# Shaping an antibody against a putative pterin dehydratase

Our target is a putative pterin-4-alpha-carbinolamine dehydratase from Pseudomonadaceae. The site we are looking at runs from an acidic helix, through a short loop, and onto neighbouring strands.

Here is the target: MSDAQPSQVQAAAAEESRVSDEELTTLLEQIPDWNIRVRNGVKQLEKVYGFKDFKQALNFVNAVGGMAEKANHHPALLLEWGQVTVTWWSHEIKGLHPRDFQLASRTDELSK

And here is the starting antibody Fv, with its heavy and light variable domains: VH: EVQLVESGGGLVQPGGSLRLSCAASGFTSGTKYFHWVRQAPGKGLEWVASIFQDPPYTYYADSVKGRFTISADTSKNTAYLQMNSLRAEDTAVYYCARYGPKPSQGRAFHYWGQGTLVTVSS VL: DIQMTQSPSSLSASVGDRVTITCRASQSIANALAWYQQKPGKAPKLLIYSADKLQSGVPSRFSGSRSGTDFTLTISSLQPEDFATYYCQQYLIYPYTFGQGTKVEIK

Predicted structure:
Amino acid sequence: MSDAQPSQVQAAAAEESRVSDEELTTLLEQIPDWNIRVRNGVKQLEKVYGFKDFKQALNFVNAVGGMAEKANHHPALLLEWGQVTVTWWSHEIKGLHPRDFQLASRTDELSK
Amino acid sequence: EVQLVESGGGLVQPGGSLRLSCAASGFTSGTKYFHWVRQAPGKGLEWVASIFQDPPYTYYADSVKGRFTISADTSKNTAYLQMNSLRAEDTAVYYCARYGPKPSQGRAFHYWGQGTLVTVSS
Amino acid sequence: DIQMTQSPSSLSASVGDRVTITCRASQSIANALAWYQQKPGKAPKLLIYSADKLQSGVPSRFSGSRSGTDFTLTISSLQPEDFATYYCQQYLIYPYTFGQGTKVEIK
Repeated sequence: MSDAQPSQVQAAAAEESRVSDEELTTLLEQIPDWNIRVRNGVKQLEKVYGFKDFKQALNFVNAVGGMAEKANHHPALLLEWGQVTVTWWSHEIKGLHPRDFQLASRTDELSK
Repeated sequence: EVQLVESGGGLVQPGGSLRLSCAASGFTSGTKYFHWVRQAPGKGLEWVASIFQDPPYTYYADSVKGRFTISADTSKNTAYLQMNSLRAEDTAVYYCARYGPKPSQGRAFHYWGQGTLVTVSS
Repeated sequence: DIQMTQSPSSLSASVGDRVTITCRASQSIANALAWYQQKPGKAPKLLIYSADKLQSGVPSRFSGSRSGTDFTLTISSLQPEDFATYYCQQYLIYPYTFGQGTKVEIK
């Protein structure tokens, strides 16, 4: 007697949780400066932000990190001198969820 | 009226360089996005490069990575395509293209320039 | 990369014919698909965006539809000015990619 593998159950739930094709482009209209890239078969939202110097970029990284921790949902952040690349996706579903778009929009708000 | 005007095309030998320009006019706000699309004689369309501004962030087709550089000067509403190490297969009409002004219009190319011909030949 | 497979590569038709051109994406692109018309010596002209939305100034005989990753451009009654090459393009994921084109010729 054997149970279904946890990864098989998670994969089925993940597919059902992903943004539908119908929703995807509508949600992108709300965040027009964000682009979708695919990394290892996973769709991700990406935007690059510019800053005067490293200190301002670091402050932005910390603000986004704080927001992410509060939301219990975390992006990739690449900090460079005067530049931050922010990448949102949902690890557990290996794709995009509506909250990724909401957090992308909130990331834009923090850059102002 | 929105316009895109390409310039800088011409005849160049293999291994040579050219710089293309795309001047944009008639847009109500600063020009943030520029795209280059090329078409070899008798062939289909191929996306080449895109640039997003403030800061510059770029995407390139694999066929041109490391050889072509897209840039823009937002104060002049002009984009550039620096083409180095040119090959015969780079021979094409090069078009500048842009999205429509509203997000609801999608990211399709609503605006196209007339194109500028680049010929790479001995 | 997302491959866009367009068919047929060419077709011959008469004025008044209903013409259908198809485009298949190698993976999901949602509705992020455009159709362009191109006449010799001219830049492409946008006809359809978001798979089924008609661009301003484009005649209503043109329409687009989507079923999953299959997309269709239809010209309900072909006119003399419609003899051209047609391209589909996905604009969801970089690199943006075009179909190979469909040439519509006079029979």

Every structure here is computed rather than measured, and so is every verdict on whether binding improves, declines or holds. Residues are numbered sequentially along each chain, not by an antibody scheme. I label antibody residues heavy or light; all others belong to the target.

At the outset, the light chain covers the helix. Light R66 forms a salt bridge with D21, light S28 hydrogen-bonds to it, and light A30 rests against it. At the loop, heavy K32 pairs with D33, while heavy R107 hydrogen-bonds to N35 and the backbone of P32 and W34. On the strands, heavy P55 lies against V48, Y49 and G50, and light I93 meets I36 and V38.

## The helix and the neighbouring strand

We begin with light N31Y and light Y94F. Together they are predicted to strengthen binding. In CDR-L1, light N31 sits against T25 and hydrogen-bonds to it; the longer tyrosine lies across D21 and E22 and hydrogen-bonds to E22. A ring with a hydroxyl plausibly suits this acidic surface, offering both coverage and a donor. In CDR-L3, light Y94 rests on N35, which the phenylalanine only grazes. We cannot divide the credit, and both replacements go forward.

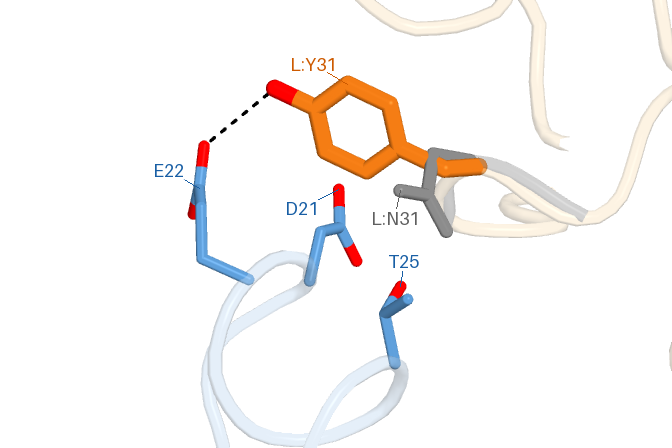
Light N31Y beside target D21, E22 and T25, with the old side chain gray, the new one orange and target residues blue. The close-ups each come from a single predicted structure, whose polar contacts are dashed; a bond that most other predictions lack is treated as absent in the text.

Now take light K53R with light I93L. This variant underperforms the best design so far in silico. In CDR-L2, arginine forms a salt bridge with E29 where lysine has no lasting partner. In CDR-L3, leucine covers I36 and V38, whereas the isoleucine by now meets only V38. But neighbouring light L92 loses its hold on L24 and I36, which may outweigh those gains. We keep neither replacement.

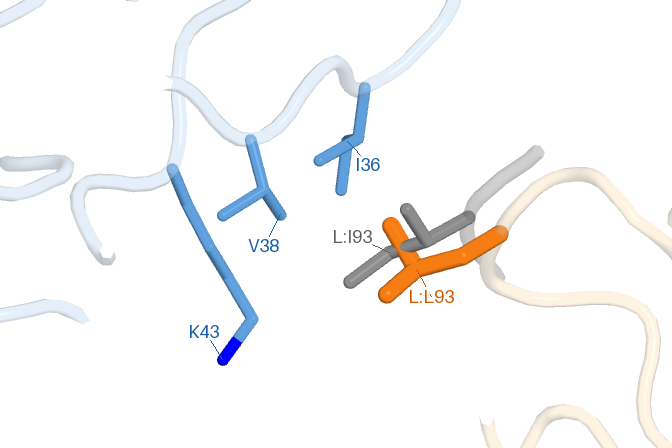
Light I93L with target I36, V38 and K43.

## The loop backbone and the acidic helix

With heavy Y59E and heavy R107M, predicted affinity is much lower. Heavy Y59, in CDR-H2, only brushes N35 and E46 beforehand, while heavy R107, in CDR-H3, makes those hydrogen bonds to P32, W34 and N35. The variant cannot be placed reliably on the target, so we can only infer a cause: methionine lacks arginine's donors, and glutamate brings negative charge near E46. The pair is dropped.

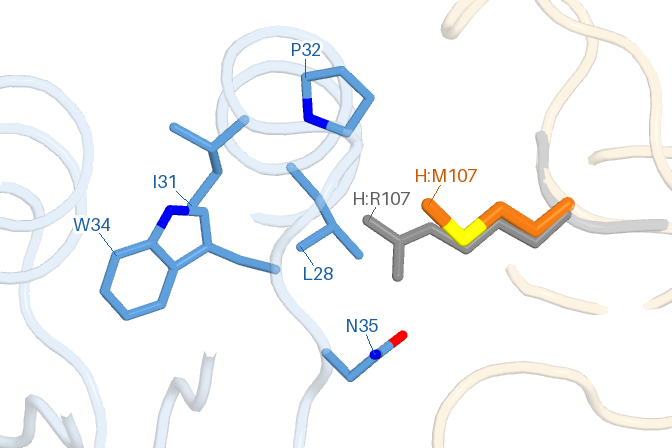
Heavy R107M laid onto the earlier design's pose, near target P32, W34 and N35.

Next come heavy S104F and light Y31R, which are predicted to weaken binding greatly. In CDR-H3, phenylalanine settles against E29, which serine merely skims. Light R31 trades the tyrosine's contacts for a salt bridge with E22, plus packing and a backbone hydrogen bond at T25. Light R66 also gains a salt bridge with E22 but stops resting on D21. Apparently, adding charge pairs is not enough on this helix, and the best design so far stands.

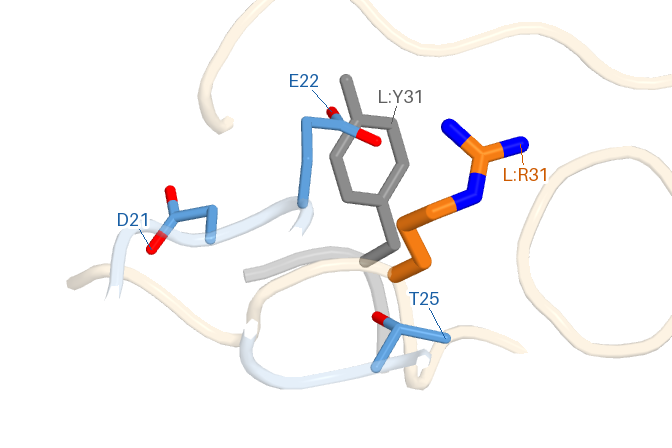
Light Y31R beside target D21, E22 and T25.

## From the strand's nonpolar patch to the helix

Consider heavy Q105W, light A32L and light I93L together. This variant outperforms the best design so far in silico. Heavy position 105, in CDR-H3, has no stable target contact with either side chain. Light L32 just reaches T25 and L28, which alanine does not, and light L93 again spans I36 and V38, a natural nonpolar match. Elsewhere, heavy Y59 gains a hydrogen bond to N35, and light L92 leaves L24. Notice that light I93L has now appeared in both a loss and a gain, so its companions seem to matter. All three replacements are carried forward.

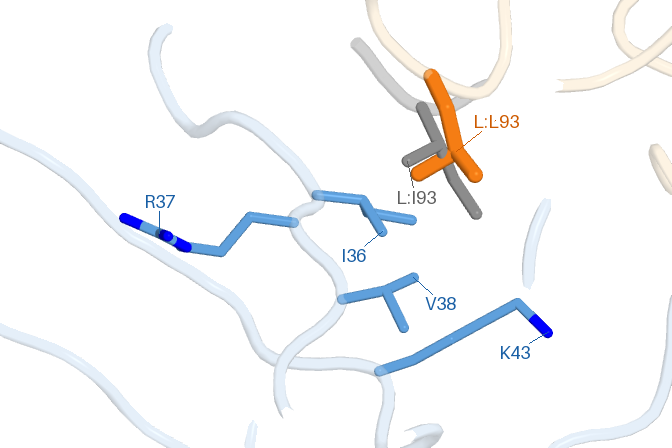
Light I93L among target I36, R37, V38 and K43.

For heavy D54N with light S28R, predicted affinity is far lower. Heavy D54, in CDR-H2, has no regular target partner, while light S28, in CDR-L1, hydrogen-bonds to D21. Arginine might be too long for the serine's place despite its complementary charge, but no dependable model of the complex emerges to tell us. Neither is retained.

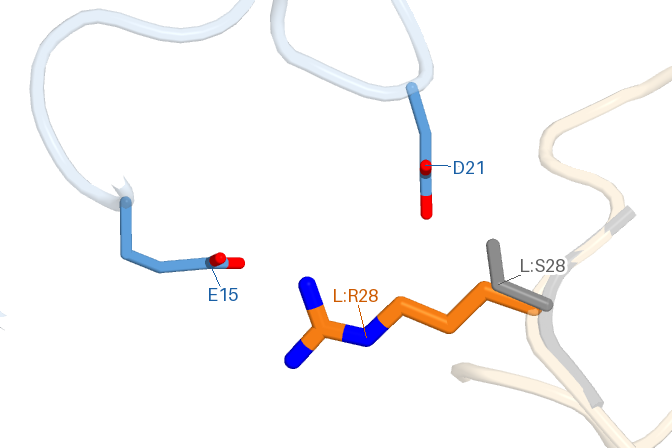
Light S28R superimposed on the earlier design's pose, with target E15 and D21.

## Around CDR-H2 and the light-chain rim

Heavy T58P, combined with light K53R, is predicted to strengthen binding. Neither position, in CDR-H2 and CDR-L2 respectively, holds a steady target contact before or after; the arginine's earlier salt bridge with E29 does not reappear. The differences lie elsewhere. Heavy Y33 moves its hydrogen bond from D33 to N35, heavy F52 comes against D33, and light L32 settles onto T25. Proline might stiffen its surroundings, but the contacts do not establish a cause. Both replacements join the best design so far.

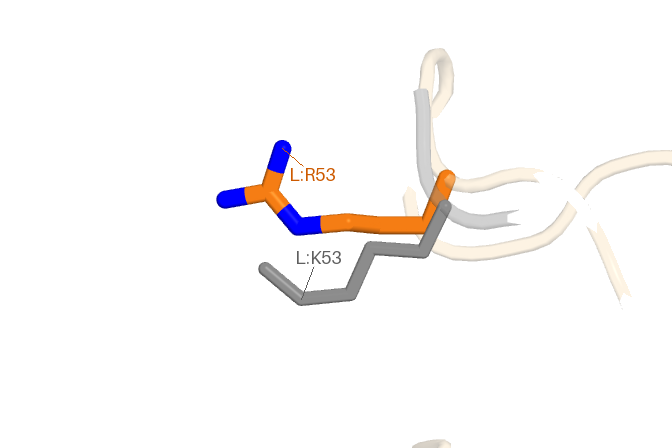
Light K53R, with no target residue close enough to be drawn.

What about heavy F52H and light A30K? The variant underperforms by a wide margin in silico. Beforehand, heavy F52 lies against D33 and light A30 against D21; afterwards, the binding arrangement is uncertain. Histidine may pack less well, or lysine may crowd a spot that fits alanine. We set both aside.

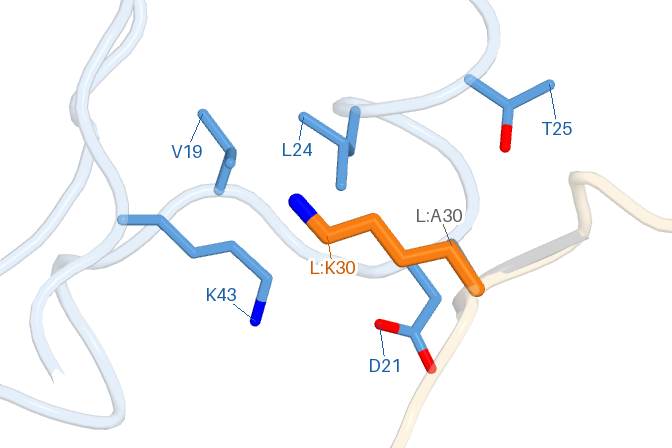
Light A30K laid onto the earlier design's pose, near target D21, L24 and T25.

## The CDR3 loops

With heavy P103I and light L93M, predicted affinity is essentially unchanged. Heavy P103 touches E29 and P32, and isoleucine retains only E29. Methionine preserves the leucine's contacts with I36 and V38, while light L32 slips off T25. This suggests some tolerance for nonpolar exchanges, but with no gain, the proline and leucine stay.

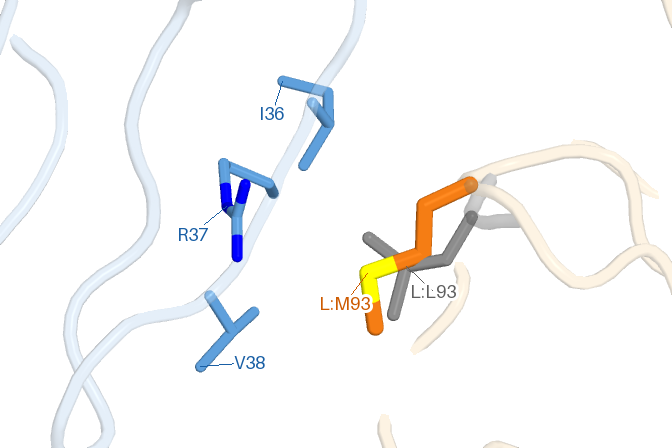
Light L93M with target I36, R37 and V38.

Pairing heavy Y57F with heavy R107N is predicted to weaken binding sharply. Heavy Y57, in CDR-H2, rests on V48, and phenylalanine would keep the ring. Asparagine can donate hydrogen bonds but is probably too short to reach P32, W34 and N35 as arginine does. That remains an inference, since the variant has no trustworthy placement, and it goes no further.

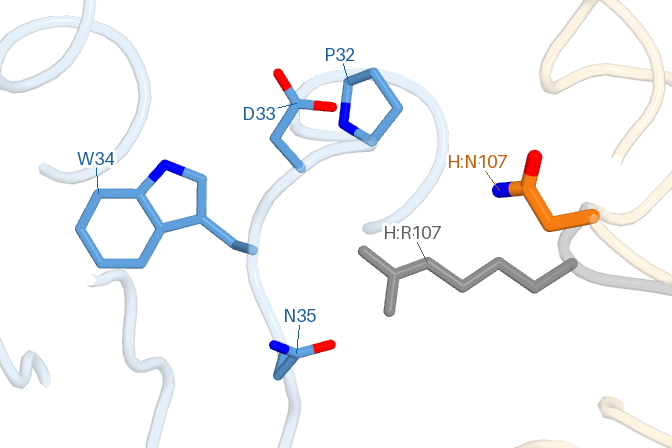
Heavy R107N overlaid on the earlier design's pose, beside target P32, D33, W34 and N35.

## CDR-L1 and the heavy chain along the helix and loop

Now we combine heavy P103K with light Y31N, restoring the starting asparagine. Predicted affinity is lower. Lysine only grazes E29, despite the opposite charge, and the proline's contact with P32 disappears. Light Y31, which now covers T25 as well as D21 and E22, gives way to faint contacts and no hydrogen bond to E22. Looser packing at either position could explain this, and neither replacement is kept.

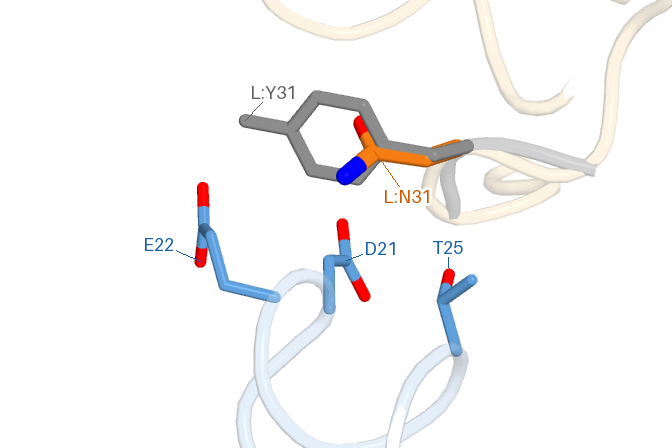
Light Y31N beside target D21, E22 and T25.

A variant carrying heavy P103S, heavy R107N and light Y31F underperforms severely in silico. Its contacts cannot be assigned with confidence. Chemically, it removes the proline ring beside E29 and P32, the long donor reaching the loop backbone, and the hydroxyl that bonds to E22. Any of these could contribute, and all three replacements are discarded.

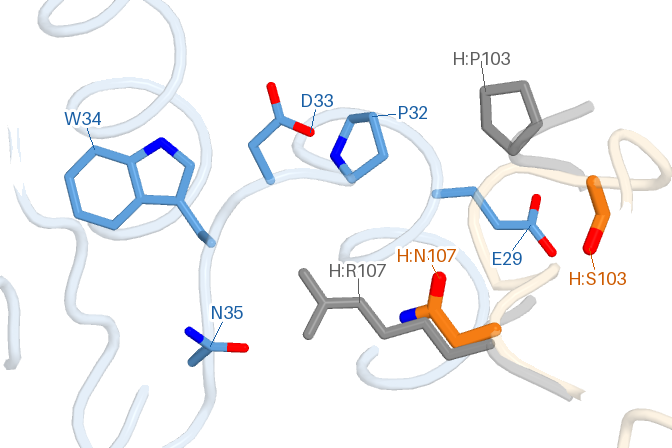
Heavy R107N and heavy P103S laid onto the earlier design's pose, with target E29 and P32 through N35.

Heavy Q53R, light Y31N and light L32A together are predicted to weaken binding. Heavy position 53, in CDR-H2, finds no consistent partner either way. Light N31 gives up D21 and E22 and scarcely reaches T25, while alanine loses the leucine's contact with T25. Thinner coverage of the helix is a likely explanation, and the best design so far remains.

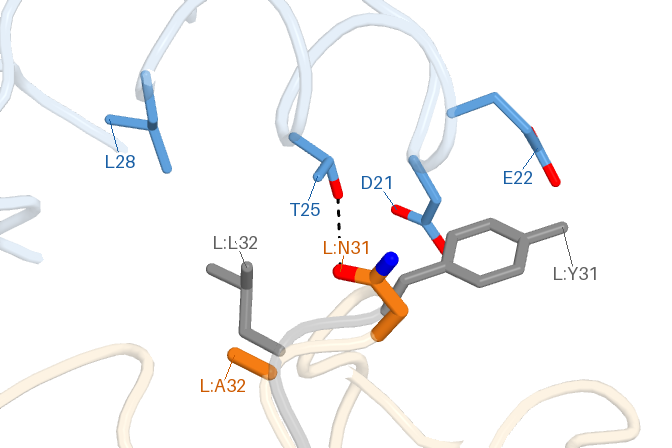
Light Y31N and light L32A with target D21, E22, T25 and L28.

Put heavy P103S with light Y31N, and predicted affinity is much lower. Serine loses the proline's contacts with E29 and P32. Asparagine rests on T25 and hydrogen-bonds to it, but leaves D21 and E22. The loss is larger than when the same light replacement accompanies heavy P103K, which suggests that a small polar side chain serves heavy position 103 especially poorly. This pair is also dropped.

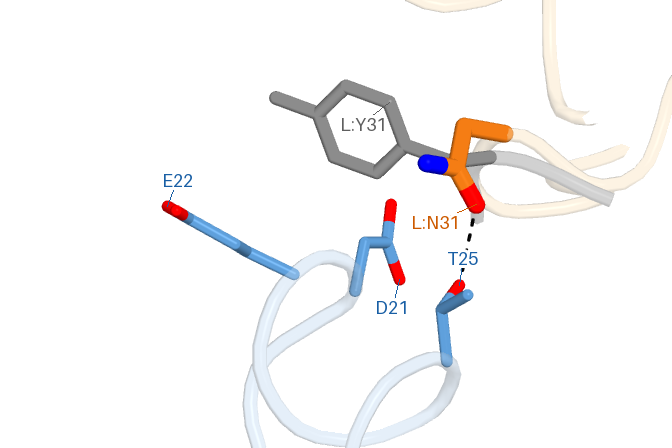
Light Y31N with target helix residues D21, E22 and T25.

## The whole interface

The best design overall is the one completed by heavy T58P and light K53R. It also carries heavy Q105W and light N31Y, light A32L, light I93L and light Y94F. Its predicted affinity is far higher than the starting design's, and its interface is modelled with confidence.

Here is its sequence: VH: EVQLVESGGGLVQPGGSLRLSCAASGFTSGTKYFHWVRQAPGKGLEWVASIFQDPPYPYYADSVKGRFTISADTSKNTAYLQMNSLRAEDTAVYYCARYGPKPSWGRAFHYWGQGTLVTVSS VL: DIQMTQSPSSLSASVGDRVTITCRASQSIAYLLAWYQQKPGKAPKLLIYSADRLQSGVPSRFSGSRSGTDFTLTISSLQPEDFATYYCQQYLLFPYTFGQGTKVEIK

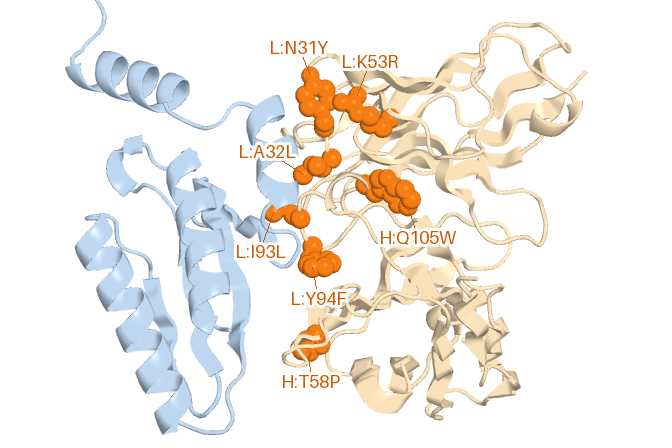
The whole final complex, with the target pale blue, the antibody pale orange and side chains that differ from the start as orange spheres.

So what does this target want? Because replacements always come in groups, we are reading patterns. On the helix, the predictions favor coverage: a tyrosine at light 31 that spans D21, E22 and T25 and donates to E22, alongside leucine at light 32, a small residue at light 30, and light R66 paired with D21.

At the loop, they favor arginine at heavy 107, whose long side chain donates to the backbone and N35; every variant replacing it fares much worse computationally. Heavy 103 appears to suit proline or a nonpolar residue such as isoleucine. Around them, heavy K32 and heavy F52 meet D33, while heavy Y33 and heavy Y59 hydrogen-bond to N35. On the strands, the favored design offers nonpolar surface, with heavy P55 and heavy Y57 on V48, and leucine at light 93 on I36 and V38, where methionine also seems tolerated.

The predictions argue against shrinking the side chains that cover the helix and loop, and against adding positive charge at light 28, 30 or 31 simply because the helix is acidic. Here they favor a side chain that fits over one that merely carries the opposite charge.